# Mutating a nanobody against an HTH LytTR-type domain

The target is an HTH LytTR-type domain-containing protein from Hymenobacter.

Target sequence: MKVNKKIVRVNYAELLYIEALSDYSVLVLDKQKLIVYSTLKVLESRLPATQFARVHRSYIVNTKRIDAVEDHILGFGKHEIPVSKSYQEGFYRRLRGA

Starting nanobody (the binder), numbered sequentially along the chain: EVQLVESGGGLVQPGGSLRLSCAASGRTDNVNFMGWYRQAPGKGRELVAGIRVSSGRTGYADSVKGRFTISRDNAKNTLYLQMNSLRPEDTAVYYCAFYFETFTADYFILIEYWGQGTLVTVSS

Structure prediction before any mutation:
């Protein structure tokens, strides 16, 4: 590789959810996964709150991409993301007011 | 624009030590992660050690824990890797990388800068 710089654009519309792992965060997009080194706390503060919500210690979701909600489980096609108890009241209140 | 230049590689016997340096030029005030990676012949590039700037936390690959130490000197704008108790399997080209994220209303941009690499050979 002769390139000393790599640039990747991530459109929010393509981002389904973000999962925290011990050393990094994984962006789950429609057709790929990308690794970023910011914590969910940093990402939550920087992503537009109109589109993204923290729903779990380990998950931020794109609220515009939720396709199912059942028993505090959010569907994103084949992926299922739990809304943990401590996040449930705030998350559902936000969905009603959105 | 950011440029990274690694130095400090060389030939060392098993059990020896080396200190790698990564001198950064340009604007680094928004860096969110700085890391050392290595690539042995015929293998993919792997993360060896990193600093997550937001928390200050350091992390290490299991294969180097207790032997390698990553550190940063902000005054010199330099990232270091202290490598102790070196083994033949540590032989690789070592790269430093700085990662940036820029957020806008509709997307964000991930930017990675890499150095040219410095060769470490551990052989008796």
């Amino acid at each position: 590789m002769k390139v000393n710089k790599k640039i990747v654009r991530v459109n929010y519309a393509e981002l389904l959810y973000i999962e925290a792992l011990s050393d990094y965060s994984v962006l789950v997009l429609d057709k790929q996964k990308l690794i970023v080194y910011s914590t969910l706390k940093v990402l939550e503060s920087r992503l537009p709150a109109t589109q993204f919500a923290r729903v779990h210690r380990s998950y931020i979701v794109n609220t515009k991409r939720i396709d199912a909600v059942e028993d505090h489980i959010l569907g994103f096609g084949k992926h299922e993301i739990p809304v943990s108890k401590s996040y449930q009241e705030g998350f559902y209140r936000r969905l009603r007011g959105a | 624009e950011v440029q990274l230049v690694e130095s400090g590689g060389g030939l060392v016997q098993p059990g020896g030590s080396l200190r790698l340096s990564c001198a950064a030029s340009g604007r680094t005030d928004n860096v969110n992660f700085m890391g050392w990676y290595r690539q042995a012949p015929g293998k993919g590039r792997e993360l060896v050690a990193g600093i997550r700037v937001s928390s200050g936390r350091t992390g290490y690959a299991d294969s180097v824990k207790g032997r390698f130490t990553i550190s940063r000197d902000n005054a010199k704008n330099t990232l270091y890797l202290q490598m102790n108790s070196l083994r033949p399997e540590d032989t690789a080209v070592y790269y430093c990388a700085f990662y940036f994220e820029t957020f806008t209303a509709d997307y964000f941009i991930l930017i990675e800068y890499w150095g040219q690499g410095t060769l470490v050979t551990v052989s008796s």

All structures and effects on binding are computed predictions, not measurements.

## Candidate 1: N32K, D106E

The first parent, or best design so far, is the starting nanobody. Its CDR1 Asn32 hydrogen-bonds to target Ser38, and its CDR3 Asp106 pairs backbone to backbone with target Tyr12. Carrying N32K and D106E, the binder is predicted to bind like the parent, which is retained. Lys32 loses the hydrogen bond at little apparent cost, while Glu106 keeps the pairing, which needs no particular side chain.

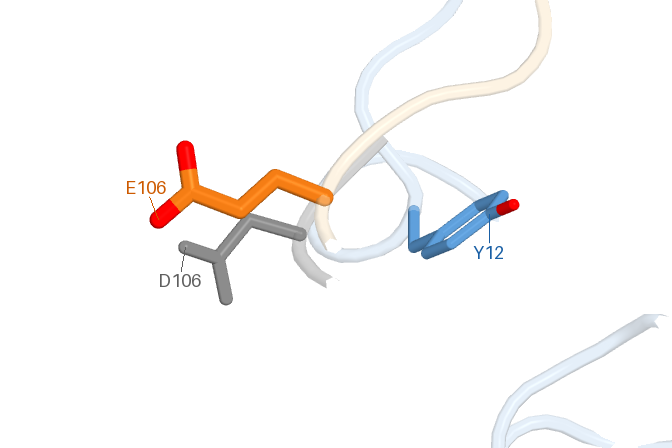
D106E beside target Tyr12, with the old side chain gray, the new one orange and target residues blue. The close-ups each come from a single predicted structure, whose polar contacts are dashed; the text goes by what most predictions agree on, which may be fewer bonds.

## Candidate 2: A105G, Y113N

In CDR3, Ala105 only grazes the target, whereas Tyr113 packs against target Lys5. The predicted effect of A105G and Y113N is detrimental, and both are dropped. Asn113 scarcely reaches Lys5, and the binder's Glu1 loses its salt bridge to that lysine. Removing a ring from beside the lysine's hydrocarbon stem may be responsible, though glycine could also loosen the loop.

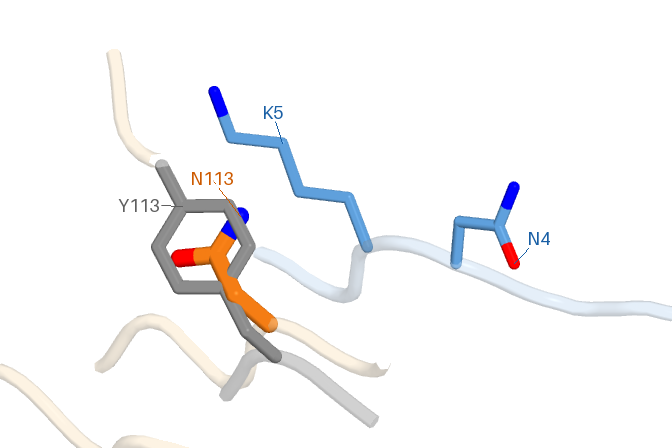
Y113N with target Asn4 and Lys5.

## Candidate 3: F103L, T104S, I111F

CDR3 Phe103 packs against target Leu43, Arg46 and Leu47, the Thr104 backbone bonds to target Tyr12, and Ile111 rests on target Lys5 and Ile7. According to the prediction, this variant binds no differently from the parent, which stays. Leu103 still covers Arg46 and Leu47, Ser104 keeps the bond, and Phe111 meets Ile7. Preserving each residue's chemical character seems sufficient here.

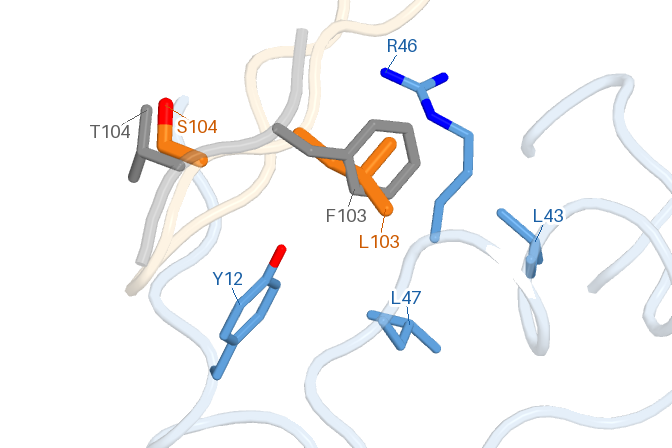
F103L and T104S with target Tyr12, Leu43, Arg46 and Leu47.

## Candidate 4: F33Y, Y107F

CDR1 Phe33 lies against target Tyr37, while CDR3 Tyr107 packs on target Arg9 and bonds through its backbone to target Tyr12. Predicted binding strength seems higher than for the parent, so this variant becomes the new parent.

Tyr33 keeps its partner, and Phe107 extends its packing to target Val10 and Asn11. The binder's Glu101 gains contact with target Val36 and Tyr37, although its Phe108 loses some packing. The loop may be better seated, but neither hydroxyl change can be credited alone.

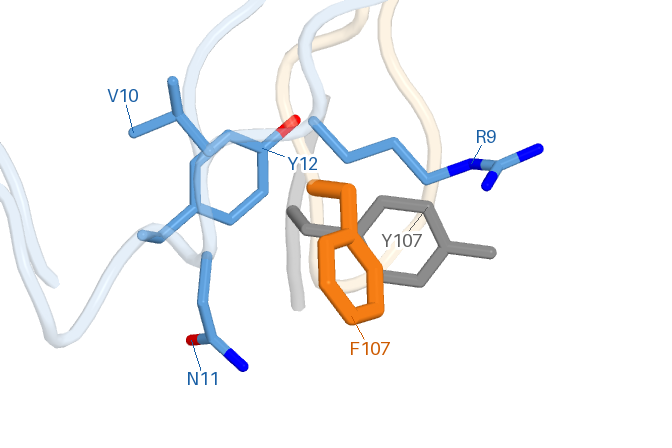
Y107F with target Arg9, Val10, Asn11 and Tyr12.

## Candidate 5: G59S, L110Y, Y113N

CDR2 Gly59 has no steady contact, CDR3 Leu110 pairs with the backbone of target Val8, and Tyr113 covers target Lys5. With these mutations, the binder is expected to bind worse than the parent, and they are discarded. Tyr110 keeps the pairing and packs on target Val8 and Val36, but the binder's Glu101 loses its recently gained contacts. Asn113 again barely meets Lys5, making it a suspect shared with candidate 2.

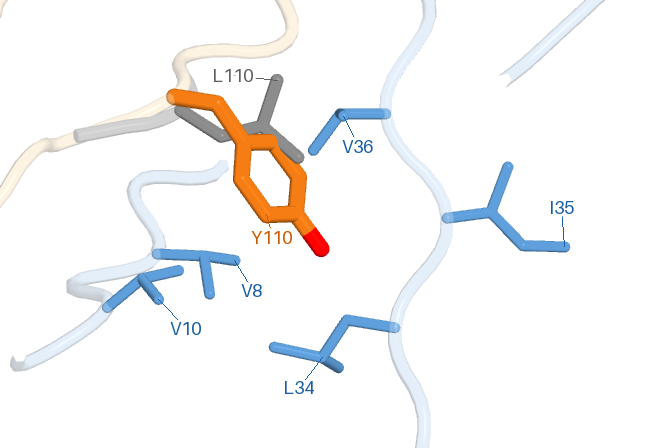
L110Y with target Val8, Val10, Leu34, Ile35 and Val36.

## Candidate 6: Y99H, Y113Q

CDR3 Tyr99 packs against target Tyr37, and Tyr113 against target Lys5. The modelled effect on affinity is unfavorable, so the parent stands. His99 and Gln113 keep those partners, and Gln113 adds a hydrogen bond to the backbone of target Asn4. These contacts do not readily explain the loss; perhaps smaller, more polar groups cover the surface less well.

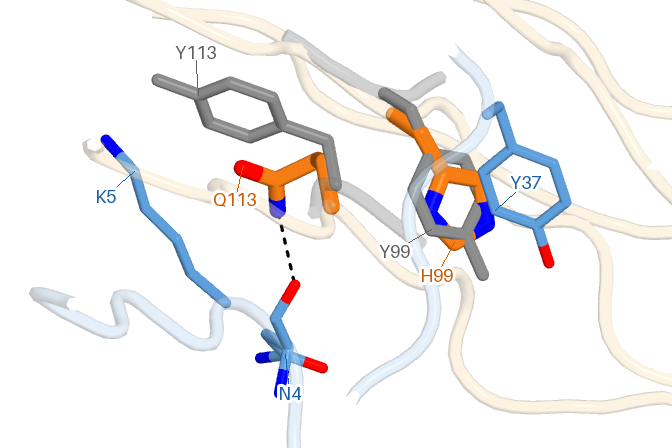
Y113Q and Y99H with target Asn4, Lys5 and Tyr37.

## Candidate 7: E101P, I111R, Y113S

CDR3 Glu101 packs on target Val36 and Tyr37 and hydrogen-bonds to target Tyr37 and Ser38. Ile111 and Tyr113 both touch target Lys5, with Ile111 also reaching target Ile7. The prediction has this variant binding far worse than the parent, and it is rejected. All the new residues merely brush the target. Proline cannot reproduce glutamate's hydrogen bonds, and arginine brings positive charge near target lysines, so several penalties probably combine.

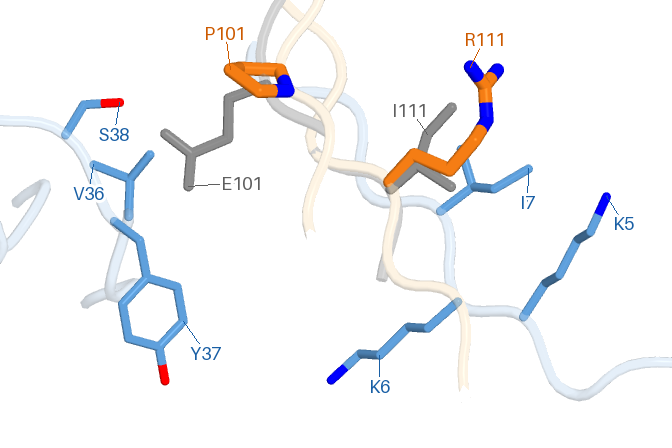
E101P and I111R with target Lys5, Lys6, Ile7, Val36, Tyr37 and Ser38.

## Candidate 8: Y99F, T104R, F107H

Binder Tyr99 touches target Tyr37, the Thr104 and Phe107 backbones bond to target Tyr12, and the Phe107 ring spans target Arg9 to Asn11. Computed binding strength seems level with the parent, which is kept. Phe99 still packs, suggesting that the hydroxyl is dispensable. His107 packs only on Arg9, but both backbone bonds survive, which may explain the tolerance.

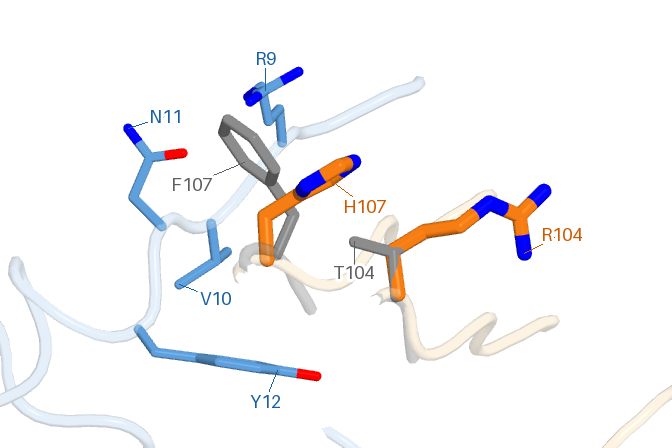
F107H and T104R with target Arg9, Val10, Asn11 and Tyr12.

## Candidate 9: Y33E, R57N

Binder Tyr33 rests on target Tyr37, and CDR2 Arg57 forms a salt bridge with target Asp23. Carrying Y33E and R57N, the binder is predicted to bind worse than the parent, so neither is kept. Glu33 still touches Tyr37, but a carboxylate is probably a poorer partner for that ring. Asn57 also gives up the salt bridge, leaving the cause uncertain.

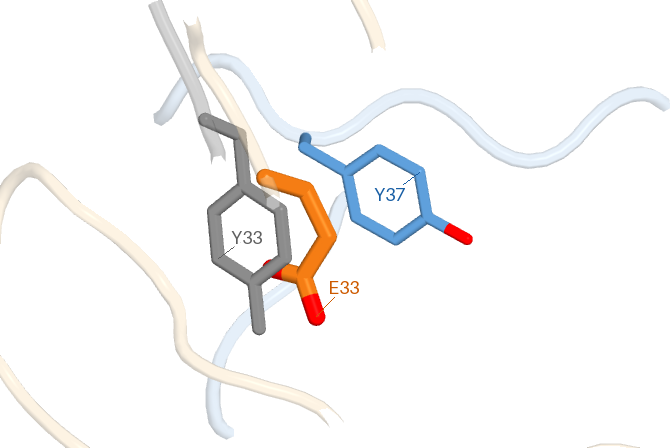
Y33E with target Tyr37.

## Candidate 10: R57H, F107L

Binder Arg57 pairs with target Asp23, while Phe107 lies along target Arg9 to Asn11. No effect on affinity is expected from R57H and F107L, and the parent remains. Leu107 keeps its Asn11 packing and backbone bond. His57 has no steady contact, so the salt bridge appears expendable, pointing toward Y33E as the main liability in candidate 9.

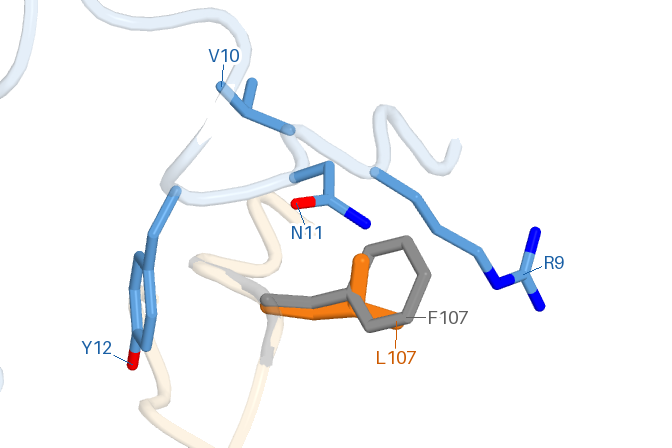
F107L with target Arg9, Val10, Asn11 and Tyr12.

## Candidate 11: F103D, A105M, I109G

Binder Phe103 covers target Leu43, Arg46 and Leu47, whereas CDR3 Ala105 and Ile109 touch the target only lightly. According to the prediction, this variant binds far worse than the parent and is set aside. Asp103 forms a salt bridge with Arg46 but abandons both leucines, likely a poor exchange for hydrophobic burial. Met105 and Gly109 make little contact, though glycine may also destabilize the loop.

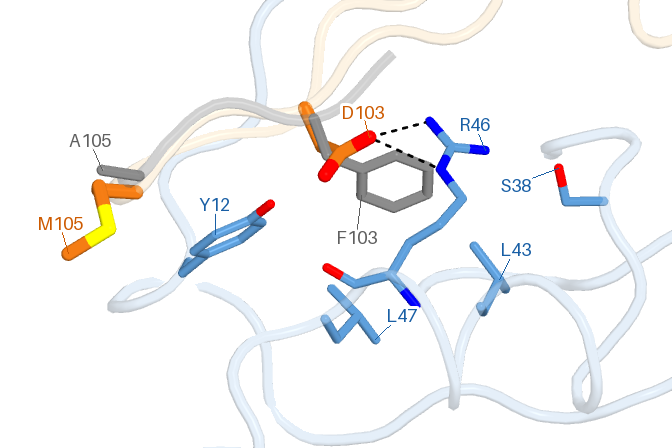
F103D and A105M with target Tyr12, Ser38, Leu43, Arg46 and Leu47.

## Candidate 12: R52K, D106G, F107M

CDR2 Arg52 hydrogen-bonds to the backbone of target Asp23 and Tyr37. The Asp106 and Phe107 backbones engage target Tyr12, and the Phe107 ring covers target Arg9 to Asn11. Predicted binding strength seems unchanged, so the parent is too. Lys52 trades its bonds for packing on Asp23, and Met107 still covers Arg9 and Val10. Even Gly106 keeps its backbone pairing, suggesting that this side chain contributes little.

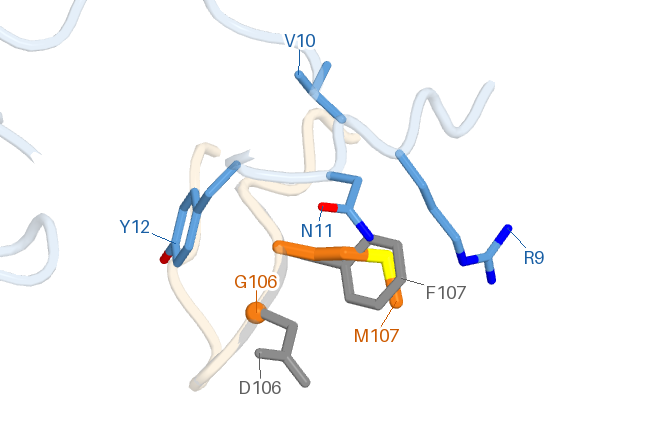
F107M and D106G with target Arg9, Val10, Asn11 and Tyr12.

## Candidate 13: F107H, F108I, E112S

In CDR3, Phe107 lies along target Arg9 to Asn11. Phe108 pairs with the backbone of target Val10 and packs on target Leu27 and Val36, while Glu112 both pairs with and packs on target Lys6. Carrying these mutations, the binder is predicted to bind better than the parent and replaces it.

His107 adds a hydrogen bond to Asn11, Ile108 packs on target Tyr12, Leu27 and Leu47, and Ser112 keeps only the backbone pairing. Isoleucine may fit this hydrophobic patch better, and its branched side chain favors a strand conformation, but its contribution is not isolated.

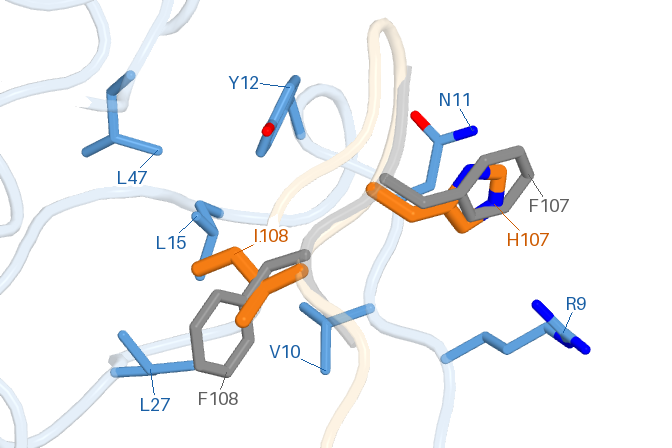
F108I and F107H with target Arg9 to Tyr12, Leu15, Leu27 and Leu47.

## Candidate 14: D106G, H107F, I109F

Binder Asp106 pairs with target Tyr12, His107 hydrogen-bonds to target Asn11, and Ile109 packs on target Arg9. The predicted effect on affinity is neutral, and the parent stays. Gly106 and Phe109 keep their predecessors' contacts. Phe107 packs as histidine does but lacks the Asn11 bond, so that bond alone is unlikely to explain the previous gain.

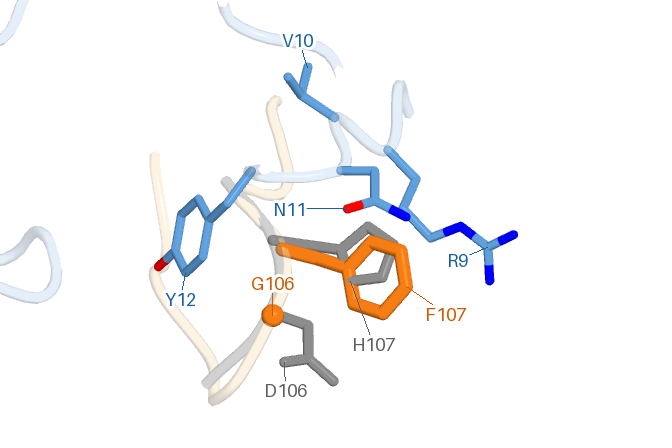
H107F and D106G with target Arg9, Val10, Asn11 and Tyr12.

## Candidate 15: Y33F, I108L, S112E

Binder Tyr33 touches target Tyr37, Ile108 packs on target Tyr12, Leu27 and Leu47, and Ser112 pairs with target Lys6. In the prediction, this variant binds no differently from the parent, which is retained. Phe33 keeps its contact, Leu108 packs only on Leu27, and Glu112 regains packing on Lys6. Unless opposing effects cancel, either ring serves at 33 and either aliphatic residue at 108.

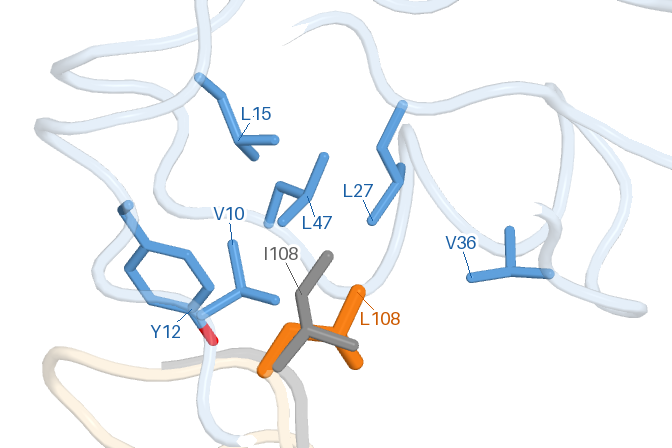
I108L with target Val10, Tyr12, Leu15, Leu27, Val36 and Leu47.

## Candidate 16: Y33E, R57Y, S112P

Binder Tyr33 meets target Tyr37, Arg57 bridges to target Asp23, and Ser112 bonds to the backbone of target Lys6. Predicted binding strength seems far lower than for the parent, and the variant is discarded. The complex cannot be modelled reliably, so new contacts are unknown. Proline lacks a backbone amide hydrogen and could break the strand pairing, compounding the loss of the ring at 33.

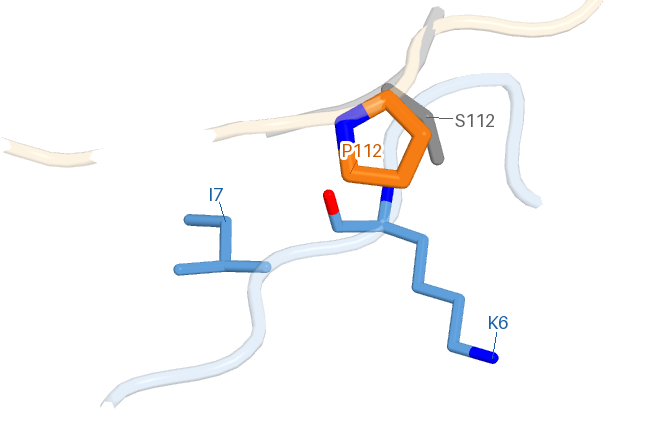
S112P, laid onto the parent's pose, with target Lys6 and Ile7.

## Candidate 17: N32G, E101I, I111M

Binder Asn32 now only grazes target Tyr37 and Ser38, Glu101 hydrogen-bonds to both, and Ile111 packs on target Lys5. With these mutations, the binder is expected to bind worse than the parent, so none is kept. Gly32 contributes little contact, and Met111 shifts to target Ile7. Ile101 packs on target Val36 and Ser38 but forms no hydrogen bonds, a plausible cause shared with candidate 7.

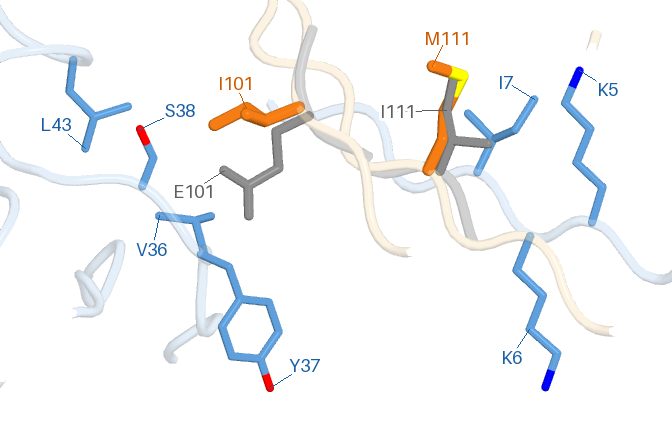
E101I and I111M with target Lys5, Lys6, Ile7, Val36, Tyr37, Ser38 and Leu43.

## Candidate 18: Y33S, S55N, F103D

Binder Tyr33 packs on target Tyr37, CDR2 Ser55 has no steady partner, and Phe103 covers target Leu43, Arg46 and Leu47. The computed effect on affinity is strongly detrimental, and the parent stands. Ser33 still touches Tyr37, and Asn55 stays clear. Asp103 keeps only a salt bridge to Arg46, while the binder's His107 loses its backbone bond to target Tyr12. As in candidate 11, uncovering the leucines probably costs more than the charge pair returns.

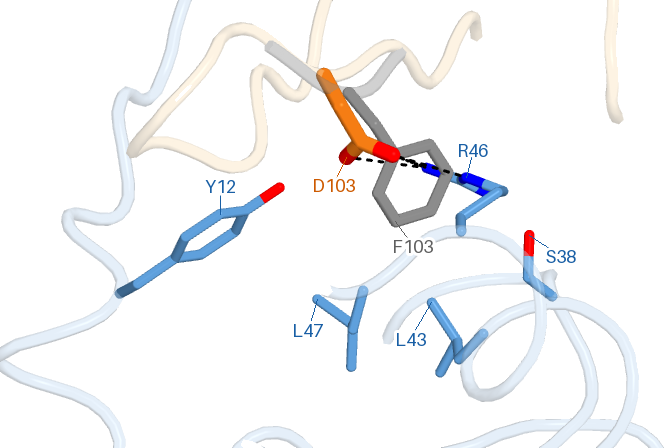
F103D with target Tyr12, Ser38, Leu43, Arg46 and Leu47.

## Candidate 19: D106G, H107F

The binder's Asp106 and His107 backbones engage target Tyr12, and the histidine also bonds to target Asn11. According to the prediction, this variant binds no differently from the parent, which is kept. The backbone bonds and the packing along target Arg9 to Asn11 persist, again suggesting that the histidine's extra bond is optional.

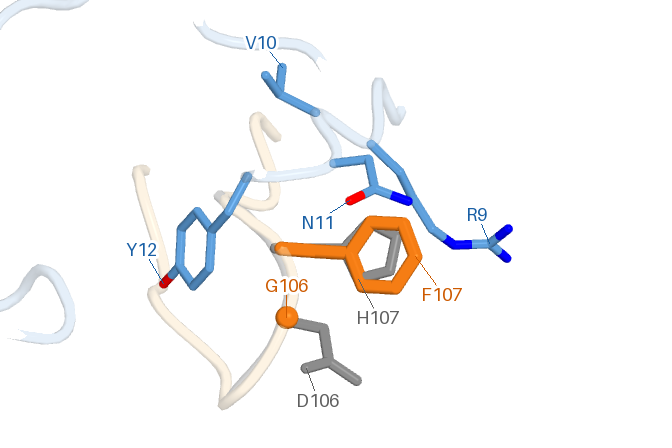
H107F and D106G with target Arg9, Val10, Asn11 and Tyr12.

## The final design

Candidate 13 is the best overall. It carries F33Y, Y107H, F108I and E112S relative to the start and is predicted to bind better, with a confidently modelled interface.

Final sequence: EVQLVESGGGLVQPGGSLRLSCAASGRTDNVNYMGWYRQAPGKGRELVAGIRVSSGRTGYADSVKGRFTISRDNAKNTLYLQMNSLRPEDTAVYYCAFYFETFTADHIILISYWGQGTLVTVSS

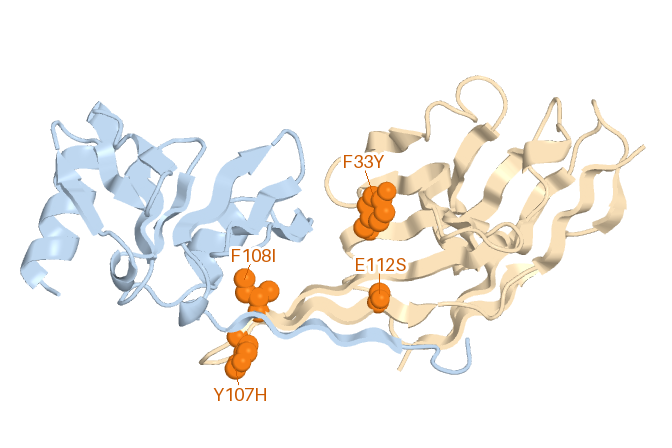
The final complex, with the target pale blue, the binder pale orange and side chains that differ from the start as orange spheres.

## What the target wants

The predictions favor a CDR3 that runs antiparallel to the target's N-terminal strand, with binder residues 106, 108, 110, 112 and framework Trp114 pairing with target Tyr12, Val10, Val8, Lys6 and Asn4. Side chains at 104, 106 and 107 can vary widely, probably because their backbones do much of the work.

Hydrophobic residues appear to anchor this arrangement: phenylalanine or leucine at 103 against the target's Arg46 and neighboring leucines, isoleucine or leucine at 108 against target Leu27, and Leu110 against target Val8, Leu34 and Val36. The predictions also favor aromatic rings at 33 and 99 beside target Tyr37, Glu101 bonding to target Tyr37 and Ser38, a hydrophobic residue at 111, and Tyr113 over target Lys5.

They disfavor aspartate at 103, proline at 101 or 112, and smaller polar replacements for the rings at 33 and 113. Because every candidate combines mutations, these preferences are inferences from the series as a whole.